# Fitting a helical minibinder to a STAS domain surface

The target, a STAS domain-containing protein, offers a site made largely of alanine, proline and isoleucine, spread over strands, a helix and adjoining loops, with an arginine and a glutamate among them. Nonpolar side chains supply no hydrogen bonds to steer a partner into place. A binder has to recognize them by shape while also accommodating their charged neighbors.

Target sequence: MPSPSQRHEGSGPRVGAPAPAAAPEPEPKPALTAQPLCDRPGARLSGSCDLDTRPILCAALGAVTRIPGQVVHLDLSAVVHVDPAAVAALVQATATVTGQGRRLLLHHPPYSLRRLVEMFPDECAALEVAA

Starting minibinder, 85 residues: MAGLSPEERERLKREALRVLRELRRGENPTEGMSAAEIERLVEFVRENREEVAGYFDSEEDFQIGYEELKFLAQQKRQQEEAAAA

Co-folded model of the target and the binder:
Amino acid sequence: MPSPSQRHEGSGPRVGAPAPAAAPEPEPKPALTAQPLCDRPGARLSGSCDLDTRPILCAALGAVTRIPGQVVHLDLSAVVHVDPAAVAALVQATATVTGQGRRLLLHHPPYSLRRLVEMFPDECAALEVAA
Amino acid sequence: MAGLSPEERERLKREALRVLRELRRGENPTEGMSAAEIERLVEFVRENREEVAGYFDSEEDFQIGYEELKFLAQQKRQQEEAAAA
């Protein structure tokens, strides 16, 4: 007599994860990164601020507004591009920090950011660029 | 890393999900955690990205929480190294 199939127990639903694959895929390298500064409260951004990297920017700014210190620093020296939505996010993050009675200083803004500040001075009035 | 029992893996997954969800709500559950504990969650999420991301309403929601967790891990590590110096 042949044994019954023992694979019918696999008919149950999988755990609520959408991808139960055994091997993890390599994580793609993001076009924007943020790292804490070593010498002062703040972060360094590296790469491009655009629609594709917007979640990374939002996460970095959220973390930066929580960094303790009367002055928090955002180093933009490795940022190659900033779109208008990213400027709005920077304005909002600065306003948040100002509302806490603190200052957020932007260092080495790229040309694209300086252009947008020049074009929209009222909208960018909250931003504080370091000398 | 490999070597977790199924029970340990499930506990670590639940902890990672709790931390990521709390971060997305604007809380900071990592203040009471060591750098090593945070780094372990980051490693788990990195190795199990698609599984963990599946518990979130969107890839964007997951990615924002995950990127913040990575930043907080780096920050806590720097704090612990500075305190040990």
């Amino acid at each position: 007599m042949p044994s019954p199939s023992q694979r019918h127990e696999g008919s149950g639903p999988r755990v609520g994860a959408p991808a139960p694959a055994a091997a993890p895929e390599p994580e793609p390298k993001p076009a924007l990164t943020a790292q804490p500064l070593c010498d002062r409260p703040g972060a360094r951004l590296s790469g491009s601020c655009d629609l594709d990297t917007r979640p990374i920017l939002c996460a970095a700014l959220g973390a930066v507004t929580r960094i303790p210190g009367q002055v928090v620093h955002l180093d933009l020296s490795a940022v190659v591009h900033v779109d208008p939505a990213a400027v709005a996010a920077l304005v909002q993050a600065t306003a948040t920090v100002t509302g806490q009675g603190r200052r957020l200083l932007l260092h080495h803004p790229p040309y694209s950011l300086r252009r947008l500040v020049e074009m929209f001075p009222d909208e960018c009035a909250a931003l504080e660029v370091a000398a | 890393m490999a070597g977790l029992s199924p029970e340990e893996r499930e506990r670590l997954k639940r902890e990672a999900l709790r931390v990521l969800r709390e971060l997305r709500r604007g809380e900071n559950p990592t203040e009471g955690m060591s750098a090593a504990e945070i780094e372990r969650l980051v490693e788990f999420v990195r190795e199990n990205r698609e599984e963990v991301a599946g518990y979130f309403d969107s890839e964007e929601d997951f990615q924002i929480g995950y990127e913040e967790l990575k930043f907080l891990a780096q920050q806590k590590r720097q704090q612990e190294e500075a305190a040990a110096a």

The starting binder meets the site mainly through its fourth helix. Each design edits the current lead, the best sequence so far, and is compared with it. All structures and binding effects described here are computed, with none measured by experiment.

## Design 1: Q78M

The model suggests that Q78M leaves affinity for the target far higher than before. On the binder's fourth helix, Q78 rests against target P36 and hydrogen-bonds to its backbone. Methionine gives up that bond, keeps the proline contact and reaches target C38. A flexible, nonpolar thioether plausibly suits these neighbors better than an amide, which is costly to strip of water.

Other contacts shift and may contribute. Binder L23, E68 and L72 now meet target R66, G62 and A63, respectively, while binder R49 and Y66 release target E27. This design becomes the current lead.

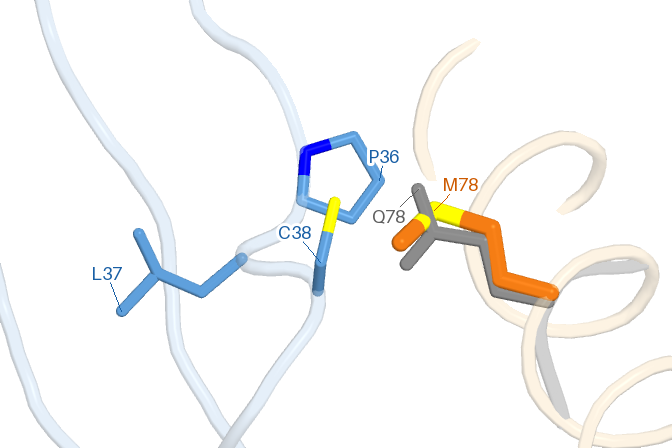
Q78M beside target P36, L37 and C38, with the old binder laid onto the new pose, the old side chain gray, the new one orange and target residues blue. These views use one predicted model apiece and draw its polar contacts as dashes; a bond that most other predictions lack is treated as absent in the text.

## Design 2: Y66T

With Y66T installed, the protein is predicted to be an inferior binder. In the current lead, this fourth-helix tyrosine has no persistent contact with the target, and threonine has none either, so the contacts do not explain the loss. One possibility is that threonine, which branches close to the backbone, is less comfortable in a helix. Tyrosine stays.

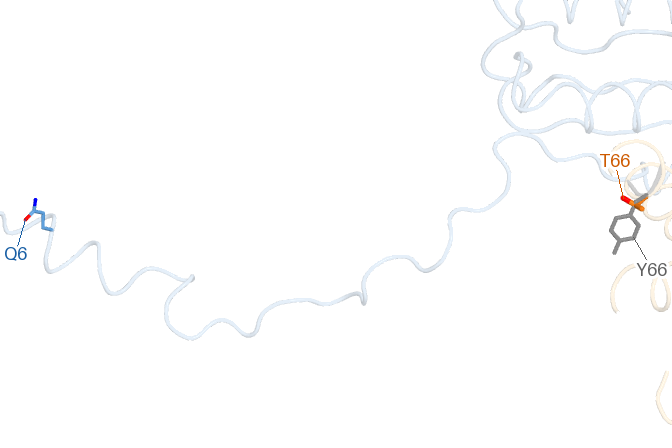
Y66T, shown with target Q6.

## Design 3: F71Y

With F71Y, the binder may well hold the target far less avidly, according to the model. Binder F71 lies at the center of the interface, touching target A34, Q35, P36 and A43 on the strands, as well as A63 and I67. The tyrosine variant cannot be placed reliably, so its contacts are unknown. The added hydroxyl probably finds too little room, or no hydrogen-bond partner, in this mostly nonpolar pocket. The edit is dropped.

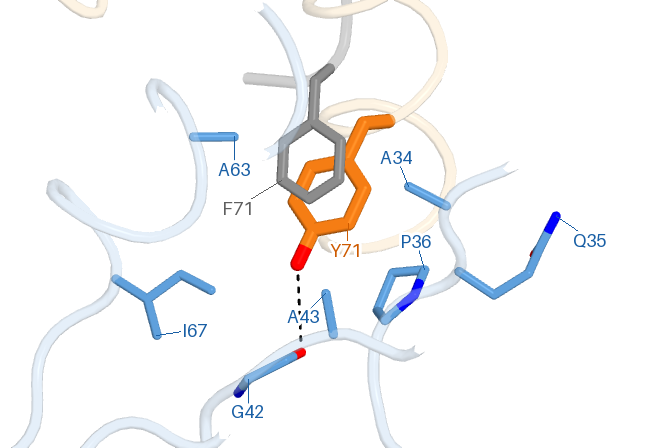
F71Y among target A34, Q35, P36, G42, A43, A63 and I67.

## Design 4: Q75Y

Modelled affinity rises with Q75Y. One helical turn beyond binder F71, glutamine lies against target P36 and I67, and tyrosine keeps both partners. An aromatic ring offers proline and isoleucine a broader nonpolar face, which may explain the gain even though F71 loses its own contact with I67. Q75Y joins Q78M in the current lead.

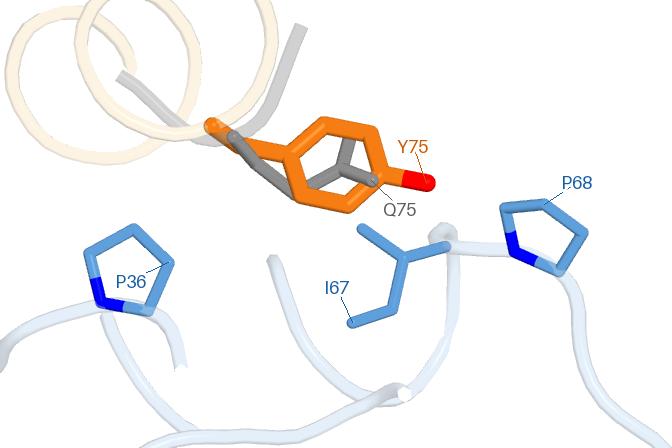
Q75Y beside target P36, I67 and P68.

## Design 5: L23S

Once L23S is installed, a poorer binder is expected. L23, on the binder's first helix, makes a backbone hydrogen bond to target R66. Serine only grazes that arginine, and the backbone bond from binder E27 to R66 disappears too. Since serine has the same backbone groups, the leucine side chain may serve to hold this region in position. Leucine is retained.

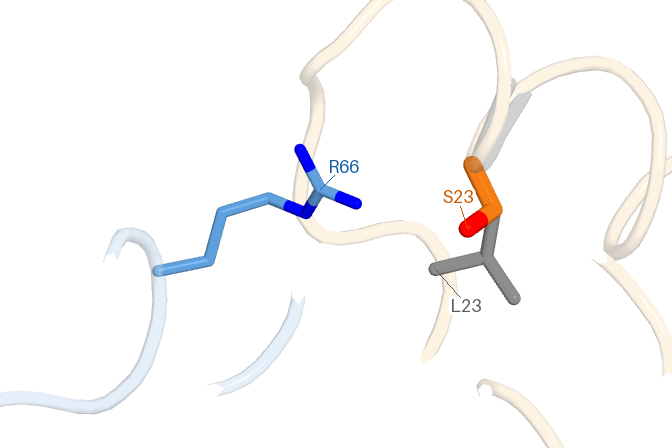
L23S near target R66, with the old binder laid onto the new pose.

## Design 6: E67K

With E67K, the binder is predicted to engage the target much less avidly. Binder E67, on the fourth helix, leans on target I56, whereas the lysine variant yields no trustworthy bound arrangement. Reversing the charge might disturb the electrostatics of the helix or the interface, but E67 has no salt bridge to the target that would make the cause clear. The current lead is unchanged.

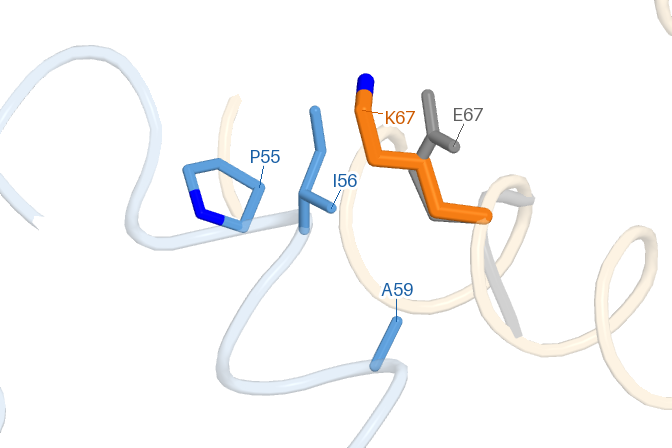
E67K near target P55, I56 and A59, with the variant laid onto the earlier design's pose.

## Design 7: L72F

The calculations suggest that L72F raises affinity for the target. Leucine at this fourth-helix position touches target A63, and phenylalanine reaches both A63 and R66. An aromatic face can lie favorably against arginine, and this may outweigh the contacts lost between binder N28 and target R66 and between binder E68 and target G62 and A63. L72F is carried forward with Q78M and Q75Y.

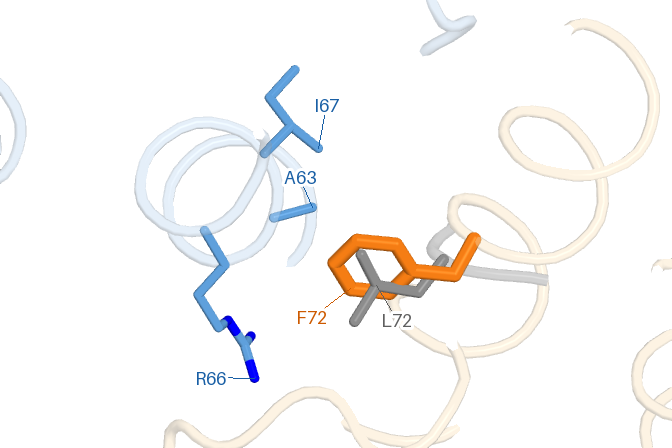
L72F beside target A63, R66 and I67.

## Design 8: F72M

With F72M in place, the model expects a weaker binder. Methionine keeps the contact with target A63 but trades R66 for I67, while binder N28 regains its contact with R66. Nonpolar character alone seems insufficient here, perhaps because a flexible chain cannot reproduce the flat face that phenylalanine presents to the arginine. F72 remains.

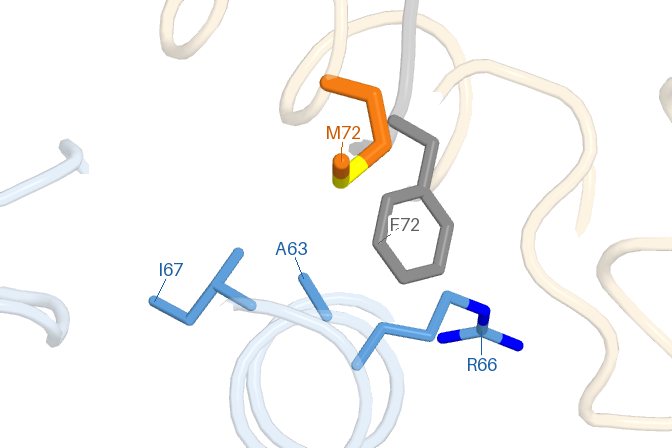
F72M beside target A63, R66 and I67.

## Design 9: F72Y

With F72Y, the binder may well grip the target less tightly, by the model's estimate. Tyrosine touches target A63 but loses R66. The backbone hydrogen bonds from binder L23 and E27 to that arginine also vanish, although binder R49 recovers a salt bridge with target E27. Because the ring is preserved, the hydroxyl is the likely source of the disruption around R66. The current lead keeps phenylalanine.

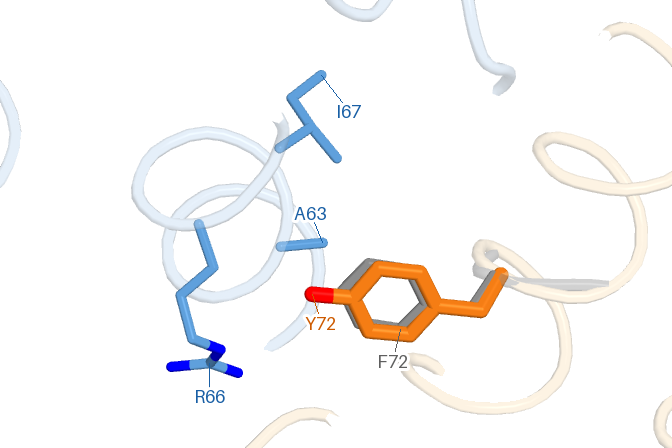
F72Y with target A63, R66 and I67, the old binder laid onto the new pose.

## Design 10: E67K

The model suggests that E67K, now made in a lead carrying F72, leaves affinity far lower than before. This time the lysine can be placed, and it rests on target I56 as glutamate does. Binder Q63 loses target P55, while binder F71 gains target I67. These modest changes hardly explain so large a penalty, but its recurrence in two backgrounds suggests that positive charge is unwelcome here. Glutamate is kept.

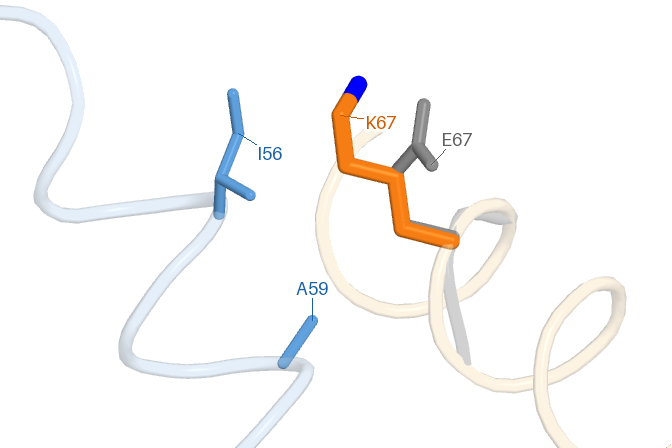
E67K near target I56 and A59, with the old binder laid onto the new pose.

## Design 11: E68D

With E68D installed, the design is predicted to be a greatly inferior binder. Both acids at this fourth-helix position touch target A59 and form a salt bridge with target R66. Elsewhere, binder I64 loses target C58 and binder F71 gains target I67. Aspartate is one methylene shorter, so preserving the bridge may strain its geometry or pull the helix from its best fit. E68 stays.

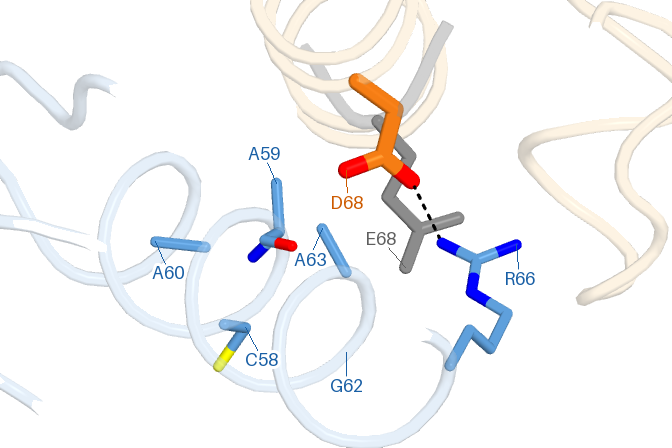
E68D among target C58, A59, A60, G62, A63 and R66.

## Design 12: A2M

With A2M, the binder is expected to bind the target much as before. The position lies in a loop at the binder's amino terminus, where neither alanine nor methionine makes lasting contact with the target. Extra nonpolar surface presumably earns nothing without a partner to cover. The edit is not carried forward.

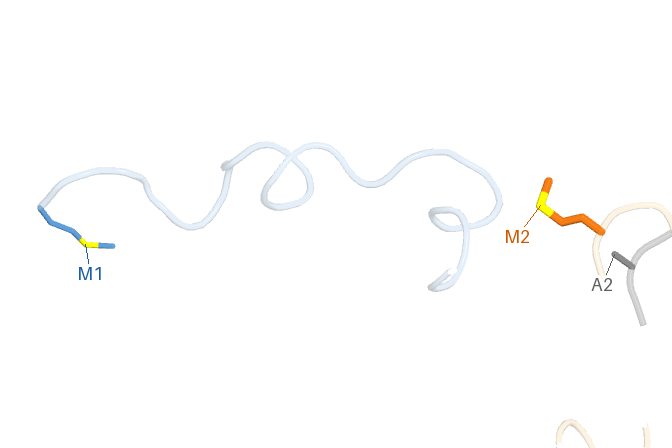
A2M, shown with target M1.

## Design 13: Q74N

Computed affinity stays about where it was with Q74N. Glutamine on the binder's fourth helix touches target P36, and the shorter asparagine keeps that contact while adding a hydrogen bond to target Q35. The new bond may simply replace bonds that both groups would otherwise make with water. The current lead retains Q74.

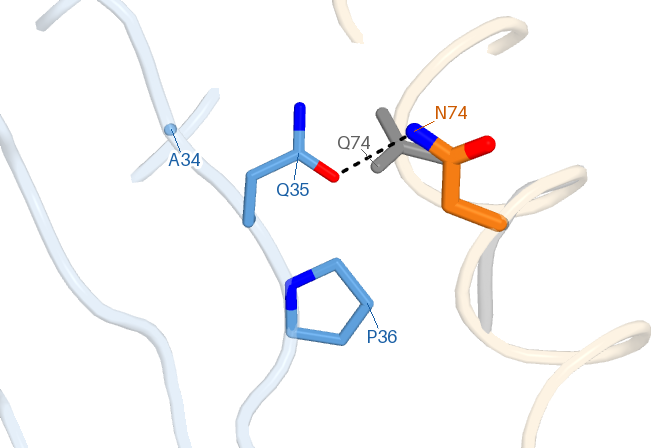
Q74N beside target A34, Q35 and P36.

## Design 14: L23D

Installing L23D gives a poorer binder in the prediction. Aspartate loses the backbone hydrogen bond that leucine makes to target R66 and finds no stable contact, despite a charge complementary to arginine. Binder F72 also shifts from target R66 to I67. As with serine, a small polar residue seems unable to support the local structure that gathers around the arginine. L23 is kept.

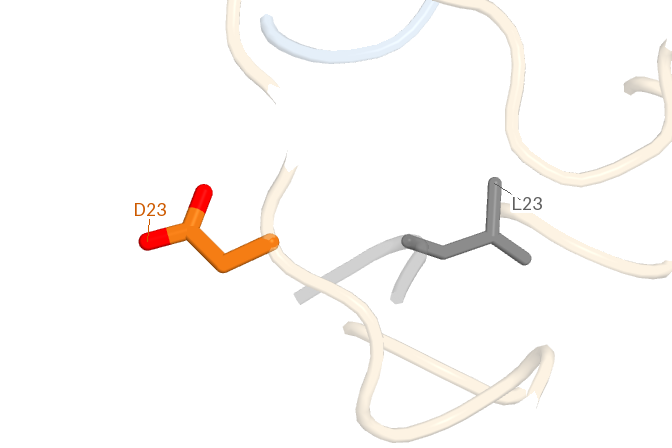
L23D, with the old binder laid onto the new pose and no target residue close enough to be drawn.

## Design 15: E27R

With E27R, the modelled binder may well hold the target about as firmly as before. This binder loop residue makes a backbone hydrogen bond to target R66 whether it is glutamate or arginine. An interaction through the main chain need not depend on side-chain charge, which probably explains the tolerance. The current lead stands.

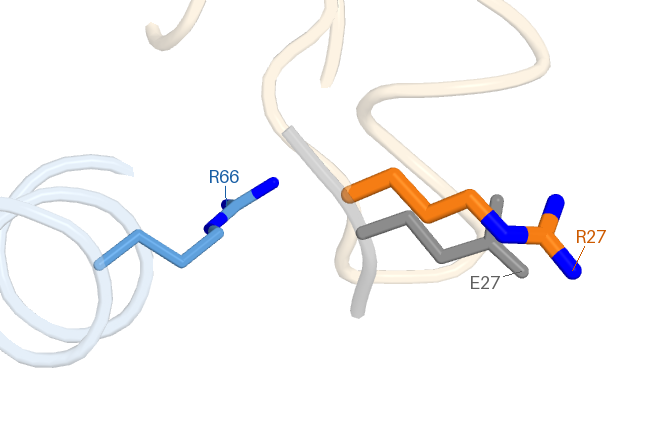
Binder edit E27R beside target R66.

## Design 16: E68F

The model indicates that E68F leaves affinity much lower than before. Glutamate touches target A59 and pairs with R66. Phenylalanine spreads over target A59, G62, A63 and R66, but cannot form the salt bridge. Taken with E68D, this suggests that the position needs both negative charge and the reach of glutamate, and that wider packing is no substitute. The edit is dropped.

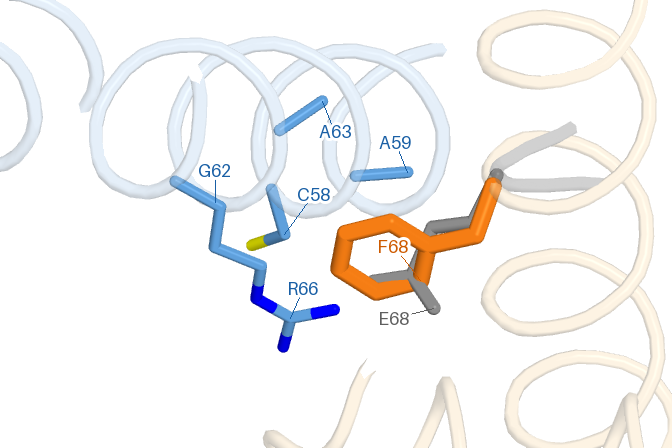
E68F among target C58, A59, G62, A63 and R66, with the old binder laid onto the new pose.

## What the target asks of a binder

The best design overall is design 7, which combines Q78M, Q75Y and L72F and is predicted to bind far better than the starting protein.

Final sequence: MAGLSPEERERLKREALRVLRELRRGENPTEGMSAAEIERLVEFVRENREEVAGYFDSEEDFQIGYEELKFFAQYKRMQEEAAAA

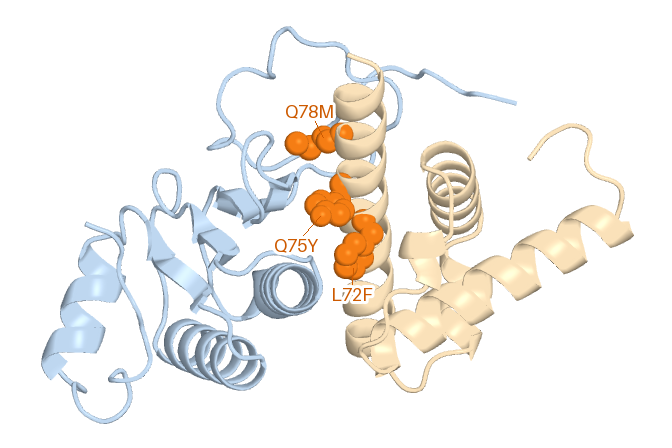
The whole final complex, with the target pale blue, the binder pale orange and side chains that differ from the start as orange spheres.

The predictions favor a fourth helix that lays large nonpolar side chains across the site. Binder F71 sits between the target's strands and A63, F72 covers target A63 and R66, Y75 meets target P36 and I67, and M78 lies along target P36, L37 and C38 in the final model. Binder Q63 and I64 extend the interface to target P55, although their preferences are untested.

Target R66 appears to organize the polar contacts. The predictions favor glutamate at binder position 68 to pair with it, and leucine over serine or aspartate at position 23, apparently to support the backbone hydrogen bonds. They also favor keeping binder E67 and Y66, for reasons the contacts leave unclear. The edits tried at binder positions 2, 27 and 74 make little computed difference.

The changes to avoid most, by prediction, are an added hydroxyl at binder position 71, lysine at 67, and a shorter acid or an aromatic ring at 68. Methionine and tyrosine at 72 carry smaller but clear penalties, so the favored pattern is a pair of plain phenylalanine rings one turn along the helix from two glutamates.